A surface that mixes oily and polar side chains sets a binder two tasks at once: it must cover the hydrocarbon closely, and it must avoid burying polar groups without a partner. The PROP1-like PPR domain-containing protein from fabids presented such a surface, a largely helical site where leucines and phenylalanines lay near asparagine, glutamine and serine.

The target sequence was: MAMASSANKKKPKNNQTPESQFSCNLNFYSKSKDLHSAISLYDTALSQSTRLNQHHFNTLLYLCSISLNDPSTKDLSLRYGFRVFDHMVSNGIKTQ

The starting binder, a 90-residue minibinder, was: GLKKELIELLKKLAKKDPKVEKLYKIFIKSEENNDDVIDTIIMALVIVVRYIHPDVAEEFVELAEKFFKGDEDSKREIIKKMEKIVDSMQ

Here is the predicted structure of the unmutated complex.
């Protein structure tokens, strides 16, 4: 989808905290079913040690789960689905 | 509750694969009655089913989509359908 088409959709850009900006961008990519951008966003958050909450994990897992039916994203969805599960365990489930 | 029913499905799948067994062990430690955890387990089941048995994965995804839209009674019926699919994977 071209950048002009993205301008017809609500902009996800928000200059709040890194966590809030991550949430906005992730939600936008989830709605647009853009697994590659969501994964890039996730990898950046990992490199920056951004704290994720259960909503973030669920949004990532949802996007992976709906991307499993497309052969072009199936392997990536499986790989990152399991990666998010591991992250969630080390970070989220025990503290809930 | 719904969490226990879903964890039982994951347990059945865990017998088939070590990666799934690792996931199962993670979720059995959670005693959360949080809806977010229940949704997480559903998405885990979808991913696991695609991983183990891709031929039934599309049916499982459809059930998961209905689960997320459903009320409590619908969710229990959907879990029963998921159980039938998991049991048929033997």

All structures were computed, and every change in binding reflects a model's assessment of the predicted interface, not a measurement. The binder met the site mainly through its second and third helices. Each mutant was built on, and compared with, the running best, initially the starting design.

The first mutation, L23M, replaced a leucine in the binder's second helix that rested on the target's F85. It probably left the binder holding the target far less tightly, by the model's prediction. No reliable pose emerged. Methionine is also hydrophobic but is longer and more flexible, so the shape of leucine may have mattered here.

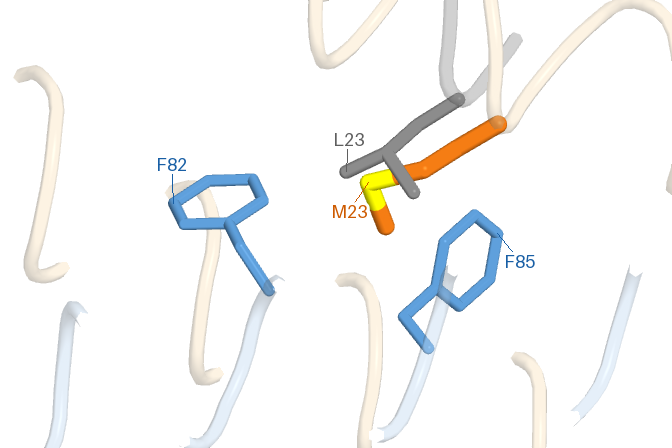
The L23M mutation near target F82 and F85, with the old side chain gray, the new one orange and target residues blue. Each close-up shows one of several predicted models, with close polar atoms joined by dashes; the text goes by what most predictions agree on, which may be fewer bonds.

In the third helix, M43H exchanged a methionine that lay against the target's N58, L61 and Y62. Predicted affinity improved, and this mutant became the running best. Histidine kept the packing on L61 and Y62 and added a hydrogen bond to target S65, while binder I47 traded contact with target L68 for L61. A ring that could both pack and hydrogen-bond plausibly suited this half-polar patch.

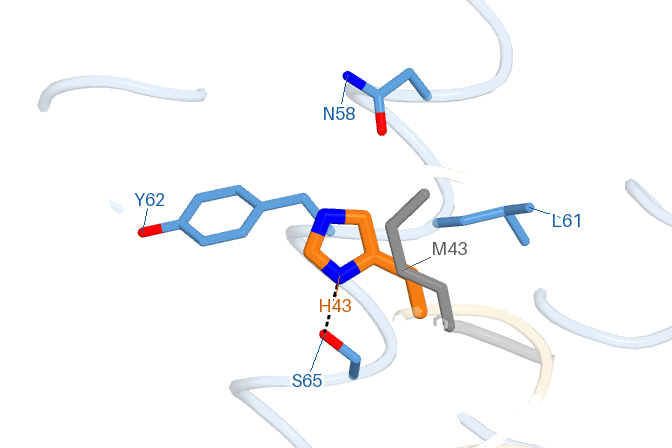
M43H with target N58, L61, Y62 and S65.

V46I lengthened a third-helix valine that touched the target's S65. The computed verdict was no real difference, and valine stayed. Isoleucine touched the same serine, its extra carbon apparently finding nothing new to cover.

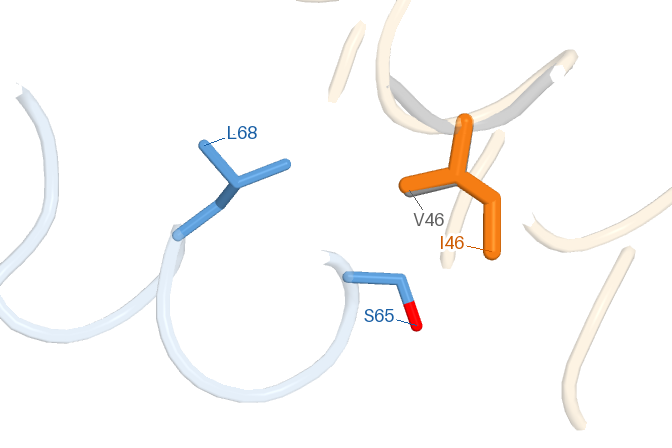
V46I with target S65 and L68.

The next mutant combined K22Y, L23Q, D36F and E58K. Binder K22 and L23 had lain on target V89 and F85, D36 had hydrogen-bonded to target H55, and E58, in the fourth helix, had grazed target N69. Predicted binding strength fell far below that of the running best, and the model could not place the binder with confidence. A polar glutamine against F85 was one possible cause, though no mutation was tested separately.

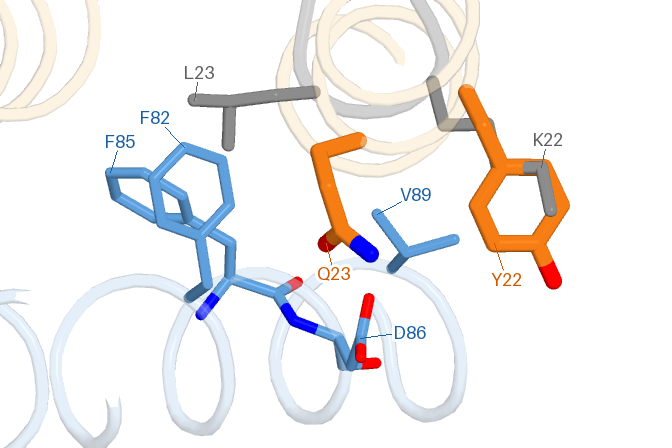
L23Q and K22Y laid onto the earlier design's pose, with target F82, F85, D86 and V89.

K19A, L23M, F27Y and D36E together altered binder residues that had met target F82, F85, M88 and H55, respectively. The modelled affinity was much lower, again without a dependable pose. L23M had done as much alone, so the result revealed little about its companions.

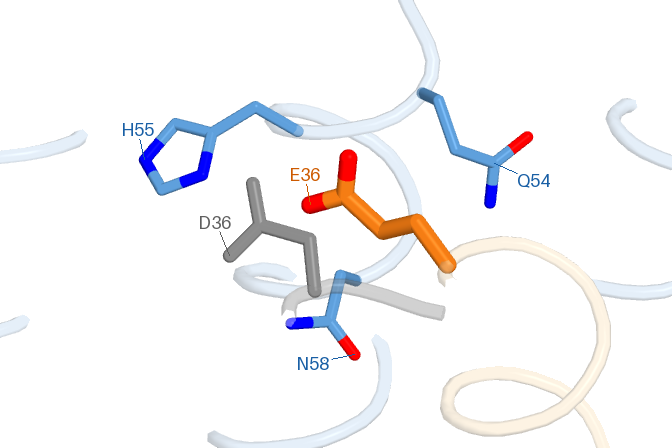
D36E with target Q54, H55 and N58.

A44I enlarged a third-helix alanine that sat against the target's F85. Judged against the running best, the predicted hold was far looser, and no convincing arrangement was found. Where an alanine already reaches its partner there is often little spare room, and isoleucine may have held the helices apart.

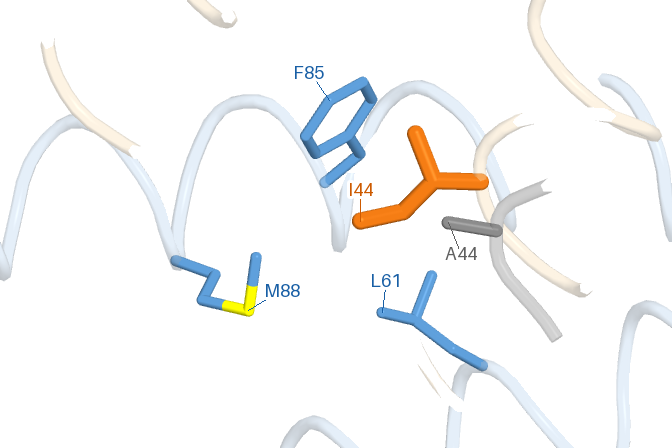
A44I with target L61, F85 and M88.

Another mutant carried I26L, F27N, D36N and D39E. Binder I26 had covered target V89 and I93, F27 had covered M88, D36 had bonded to H55, and D39 had brushed N58. Together the mutations were predicted to weaken binding greatly, and the pose became uncertain. Losing the aromatic cover over M88 could have contributed, but its share could not be separated.

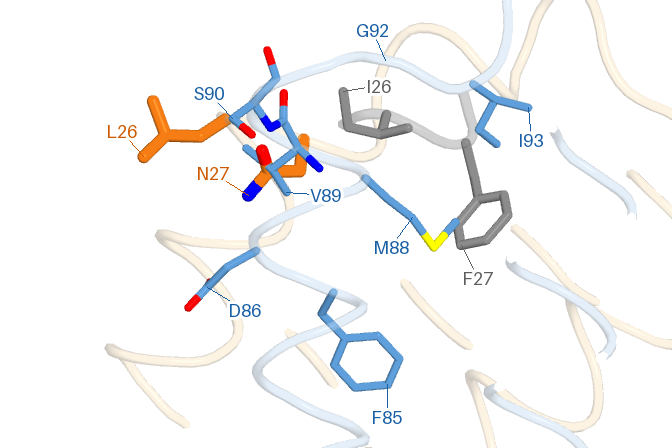
F27N and I26L laid onto the earlier design's pose, with target F85, D86, M88, V89, S90, G92 and I93.

K22F, H43F, I47S and Y51V came next. Binder K22 had touched target V89, H43 had engaged L61, Y62 and S65, I47 had nestled among L61, S65, G81, F82 and F85, and Y51 had leaned on F82. Computed affinity declined steeply. The binder adopted a different pose, in which F43 occupied much of the surface formerly under I47. S47 retained only F85, V51 had no lasting contact, and F22 scarcely reached V89 and I93. Shrinking the central side chains while enlarging a neighbor may have undone the original fit.

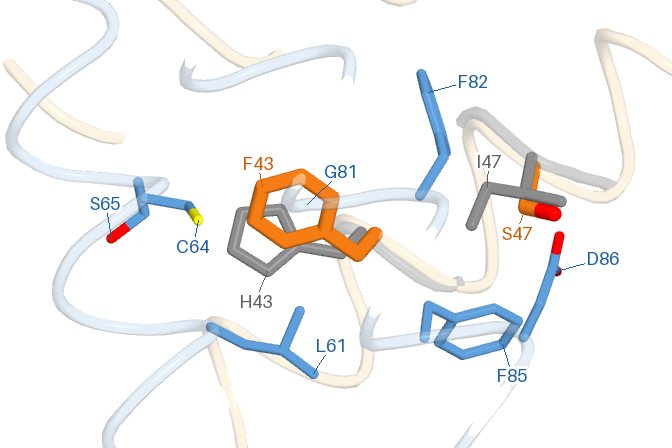
H43F and I47S, with the old binder laid onto the new pose, beside target L61, C64, S65, G81, F82, F85 and D86.

R50Q replaced a third-helix arginine that lay along the target's L68, K74 and L78, its positive charge close to that of K74. The prediction was for better binding, and the mutation was carried forward. Glutamine still packed on both leucines, and binder H43 gained a hydrogen bond to target N58. Relief of the repulsion from K74 was the likeliest explanation.

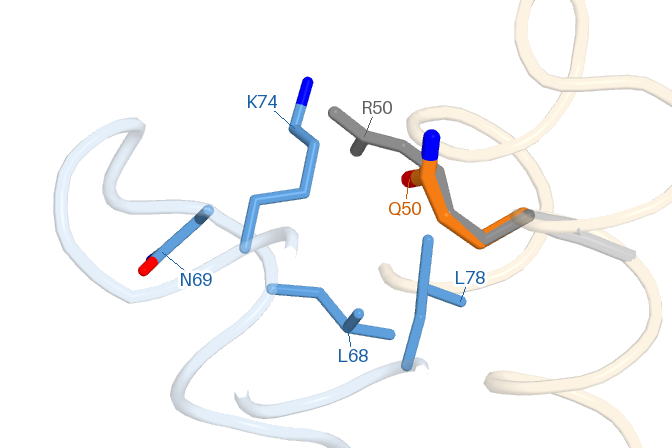
R50Q with target L68, N69, K74 and L78.

K19F substituted a second-helix lysine that rested on the target's F82. Binding strength, as modelled, was far lower than for the running best. The new ring made no persistent contact with the target, and the bond from binder H43 to target N58 disappeared. Lysine's flexible hydrocarbon stem could perhaps lie on F82 in a way that a rigid ring could not, although this hardly explained so large a loss.

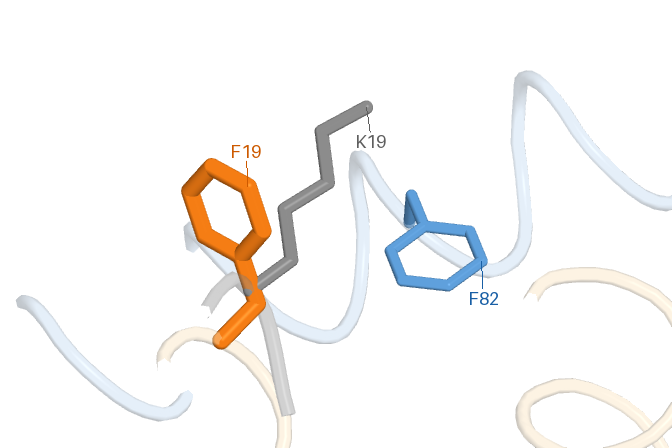
K19F with target F82.

I26V, D36L, E58K and V61I were introduced together. Binder I26 had packed on target V89, D36 by then only skimmed Q54, H55 and N58, and the fourth-helix residues E58 and V61 had no regular contact. The expected affinity was higher, and all four mutations entered the running best. L36 settled against target Q54, H55 and N58, I61 reached N69, V26 kept V89, and K58 remained out of contact. Binder K22 regained V89, while H43 lost its bond to N58. Replacing a poorly engaged charge and extending the packing may both have helped, but the gain belonged to the group.

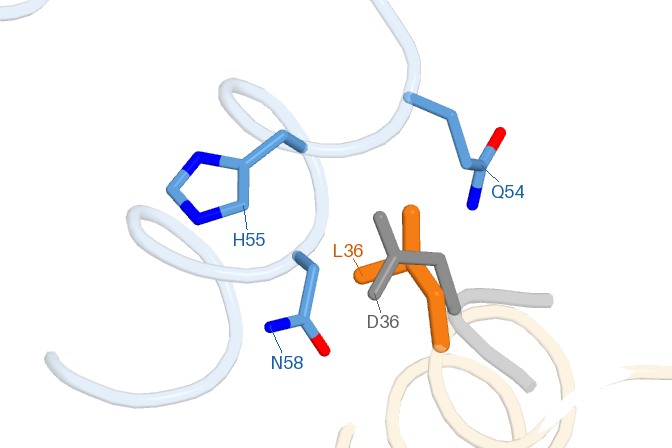
D36L with target Q54, H55 and N58.

L36T then shortened the binder leucine that covered target Q54, H55 and N58. The predicted hold was neither appreciably firmer nor looser, and leucine was retained. Threonine kept Q54 and N58 but gave up H55, suggesting that neither that contact nor a strongly hydrophobic side chain was essential.

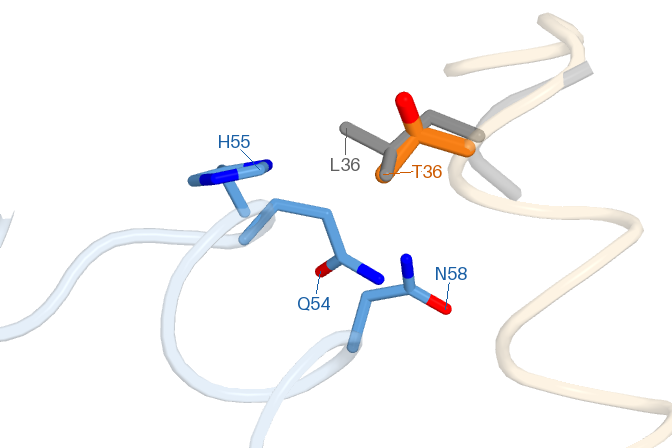
L36T with target Q54, H55 and N58.

K22M, L36M, T40R and Q50M formed the following mutant. Binder K22 had touched target V89, L36 had covered Q54, H55 and N58, T40 had hydrogen-bonded to Q54 and N58, and Q50 had lain on L68 and L78. The set was predicted to leave the binder much less tightly bound, with no trustworthy pose. A long, charged arginine would struggle to reproduce threonine's close hydrogen bonds, though the methionines could not be excluded as causes.

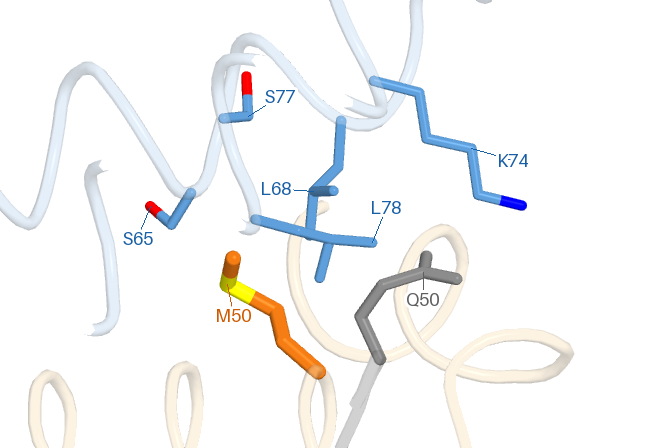
Q50M with target S65, L68, K74, S77 and L78.

D39N removed the charge from a third-helix aspartate at the fringe of the target's N58. Computed affinity showed no real departure from the running best, which was kept. Asparagine made the same glancing contact, so the charge appeared to matter little there.

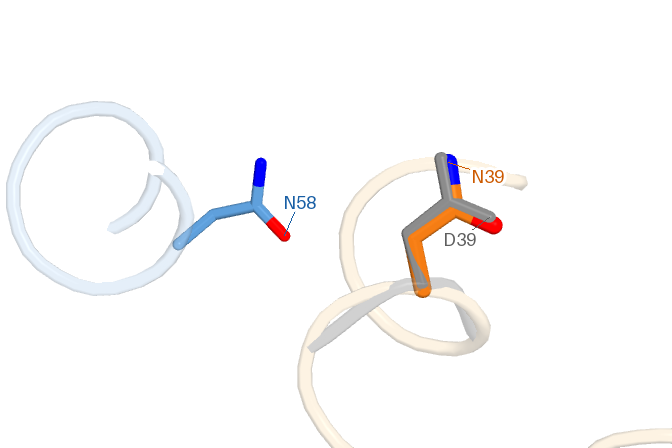
D39N with target N58.

F27S, L36F, Y51H and I61V changed the binder residues lying, in turn, on target M88, the patch of Q54, H55 and N58, then F82, and N69. The model's verdict was much worse binding. F36 and H51 kept their predecessors' partners, but S27 left M88 and barely reached I93, and V61 only grazed S65 and N69. Contacts elsewhere were reshuffled, with binder I47 losing target C64. Reduced packing at positions 27 and 61 was a plausible, unisolated cause.

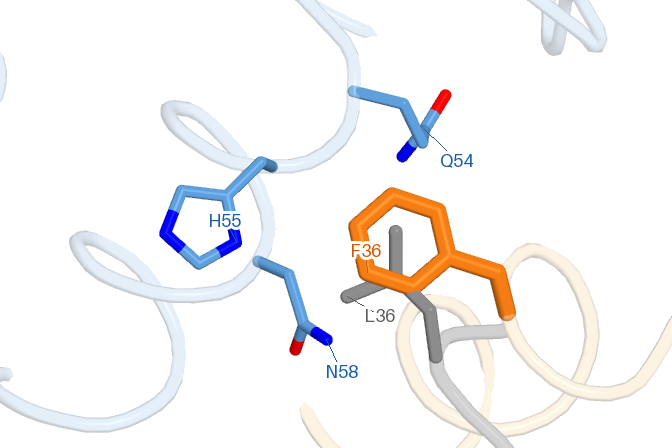
L36F with target Q54, H55 and N58.

F27Y alone added a hydroxyl to the binder ring that packed on target M88. Predicted binding strength was lower than for the running best. Tyrosine kept M88 and even formed a hydrogen bond to target Q54, while binder K29 lost touch with target Q96. The new bond may not have repaid the cost of accommodating the hydroxyl and stripping water from it.

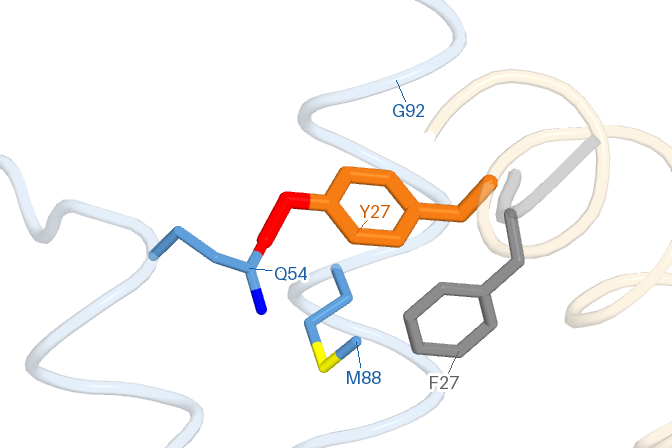
F27Y with target Q54, M88 and G92.

V48N placed an amide where a third-helix valine had touched the target's F85. The affinity, as computed, was lower. Asparagine left F85 and only brushed F82. Despite new contacts with target V89 and I93, binder F27 lost M88 and I47 lost F82. A polar group seemed poorly suited to this aromatic surface.

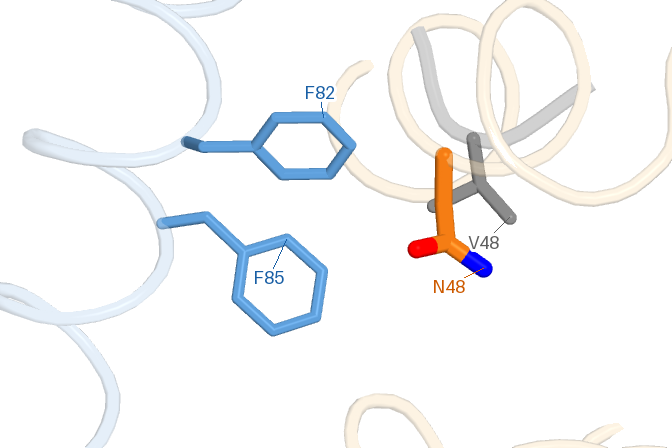
V48N with target F82 and F85.

I47L moved the branch point of the binder side chain seated among target L61, C64, S65, G81, F82 and F85. Against the running best, the modelled hold was looser. Leucine reached L68 but lost L61 and F85, and the pose shifted, pulling binder F27 off target M88 and breaking a backbone hydrogen bond between binder T40 and target N58. Since the two residues are isomers, the pocket apparently discriminated by shape.

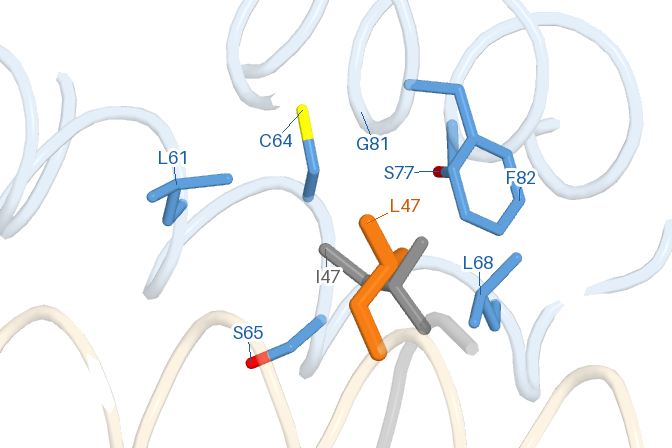
I47L with target L61, C64, S65, L68, S77, G81 and F82.

I47R put an arginine in place of the same enclosed isoleucine. It was predicted to leave the binder far more weakly attached, and no credible pose was obtained. A long, charged side chain presumably found neither room nor a countercharge in this mostly nonpolar pocket.

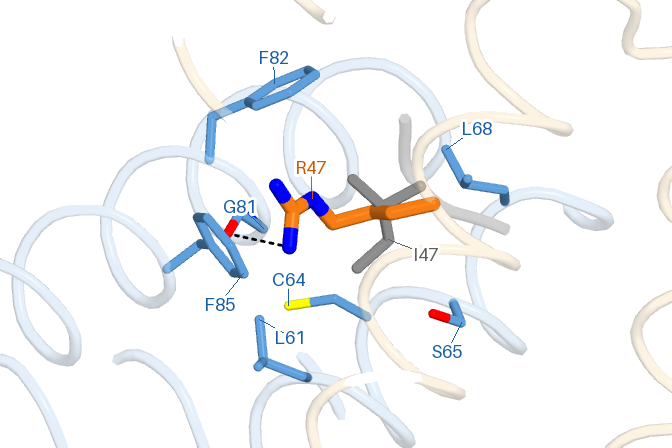
I47R with target L61, C64, S65, L68, G81, F82 and F85.

The best design overall therefore carried M43H, R50Q, I26V, D36L, E58K and V61I. Its interface was modelled with confidence, and its predicted binding was far better than that of the starting design.

Its sequence was: GLKKELIELLKKLAKKDPKVEKLYKVFIKSEENNDLVIDTIIHALVIVVQYIHPDVAKEFIELAEKFFKGDEDSKREIIKKMEKIVDSMQ

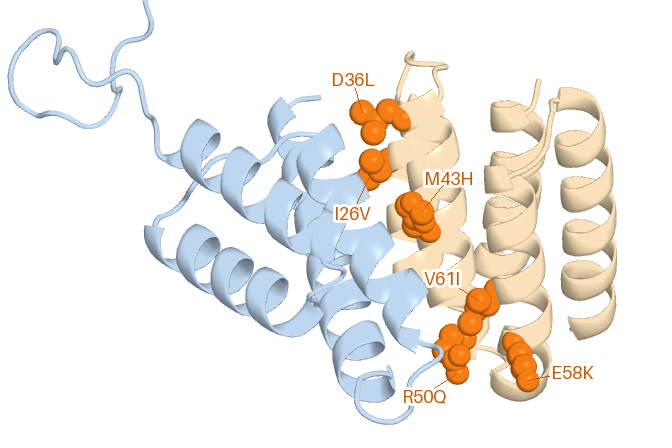
The final complex, with the target pale blue, the binder pale orange and the side chains that differ from the start as orange spheres.

The predictions favored a closely fitted nonpolar center around the target's F82 and F85. In the binder this meant isoleucine at 47, leucine at 23, a small alanine at 44 and valine at 48, flanked by K19 and Y51 on F82 and by phenylalanine at 27 on M88. Beside that center they favored histidine at 43, packing on target L61 and Y62 while bonding to S65, and a neutral glutamine at 50 near target K74. T40 supplied hydrogen bonds to target Q54 and N58, though it was never varied alone.

The margins were more tolerant, accepting leucine or threonine at binder position 36, aspartate or asparagine at 39, and valine or isoleucine at 46. The predictions argued against added bulk at 44, a phenylalanine at 19, polar groups at 27, 47 or 48, and a positive charge beside target K74. At 23 and 47 they disfavored even the conservative exchanges tried, suggesting that the center of this site required the matching shape as well as hydrophobicity.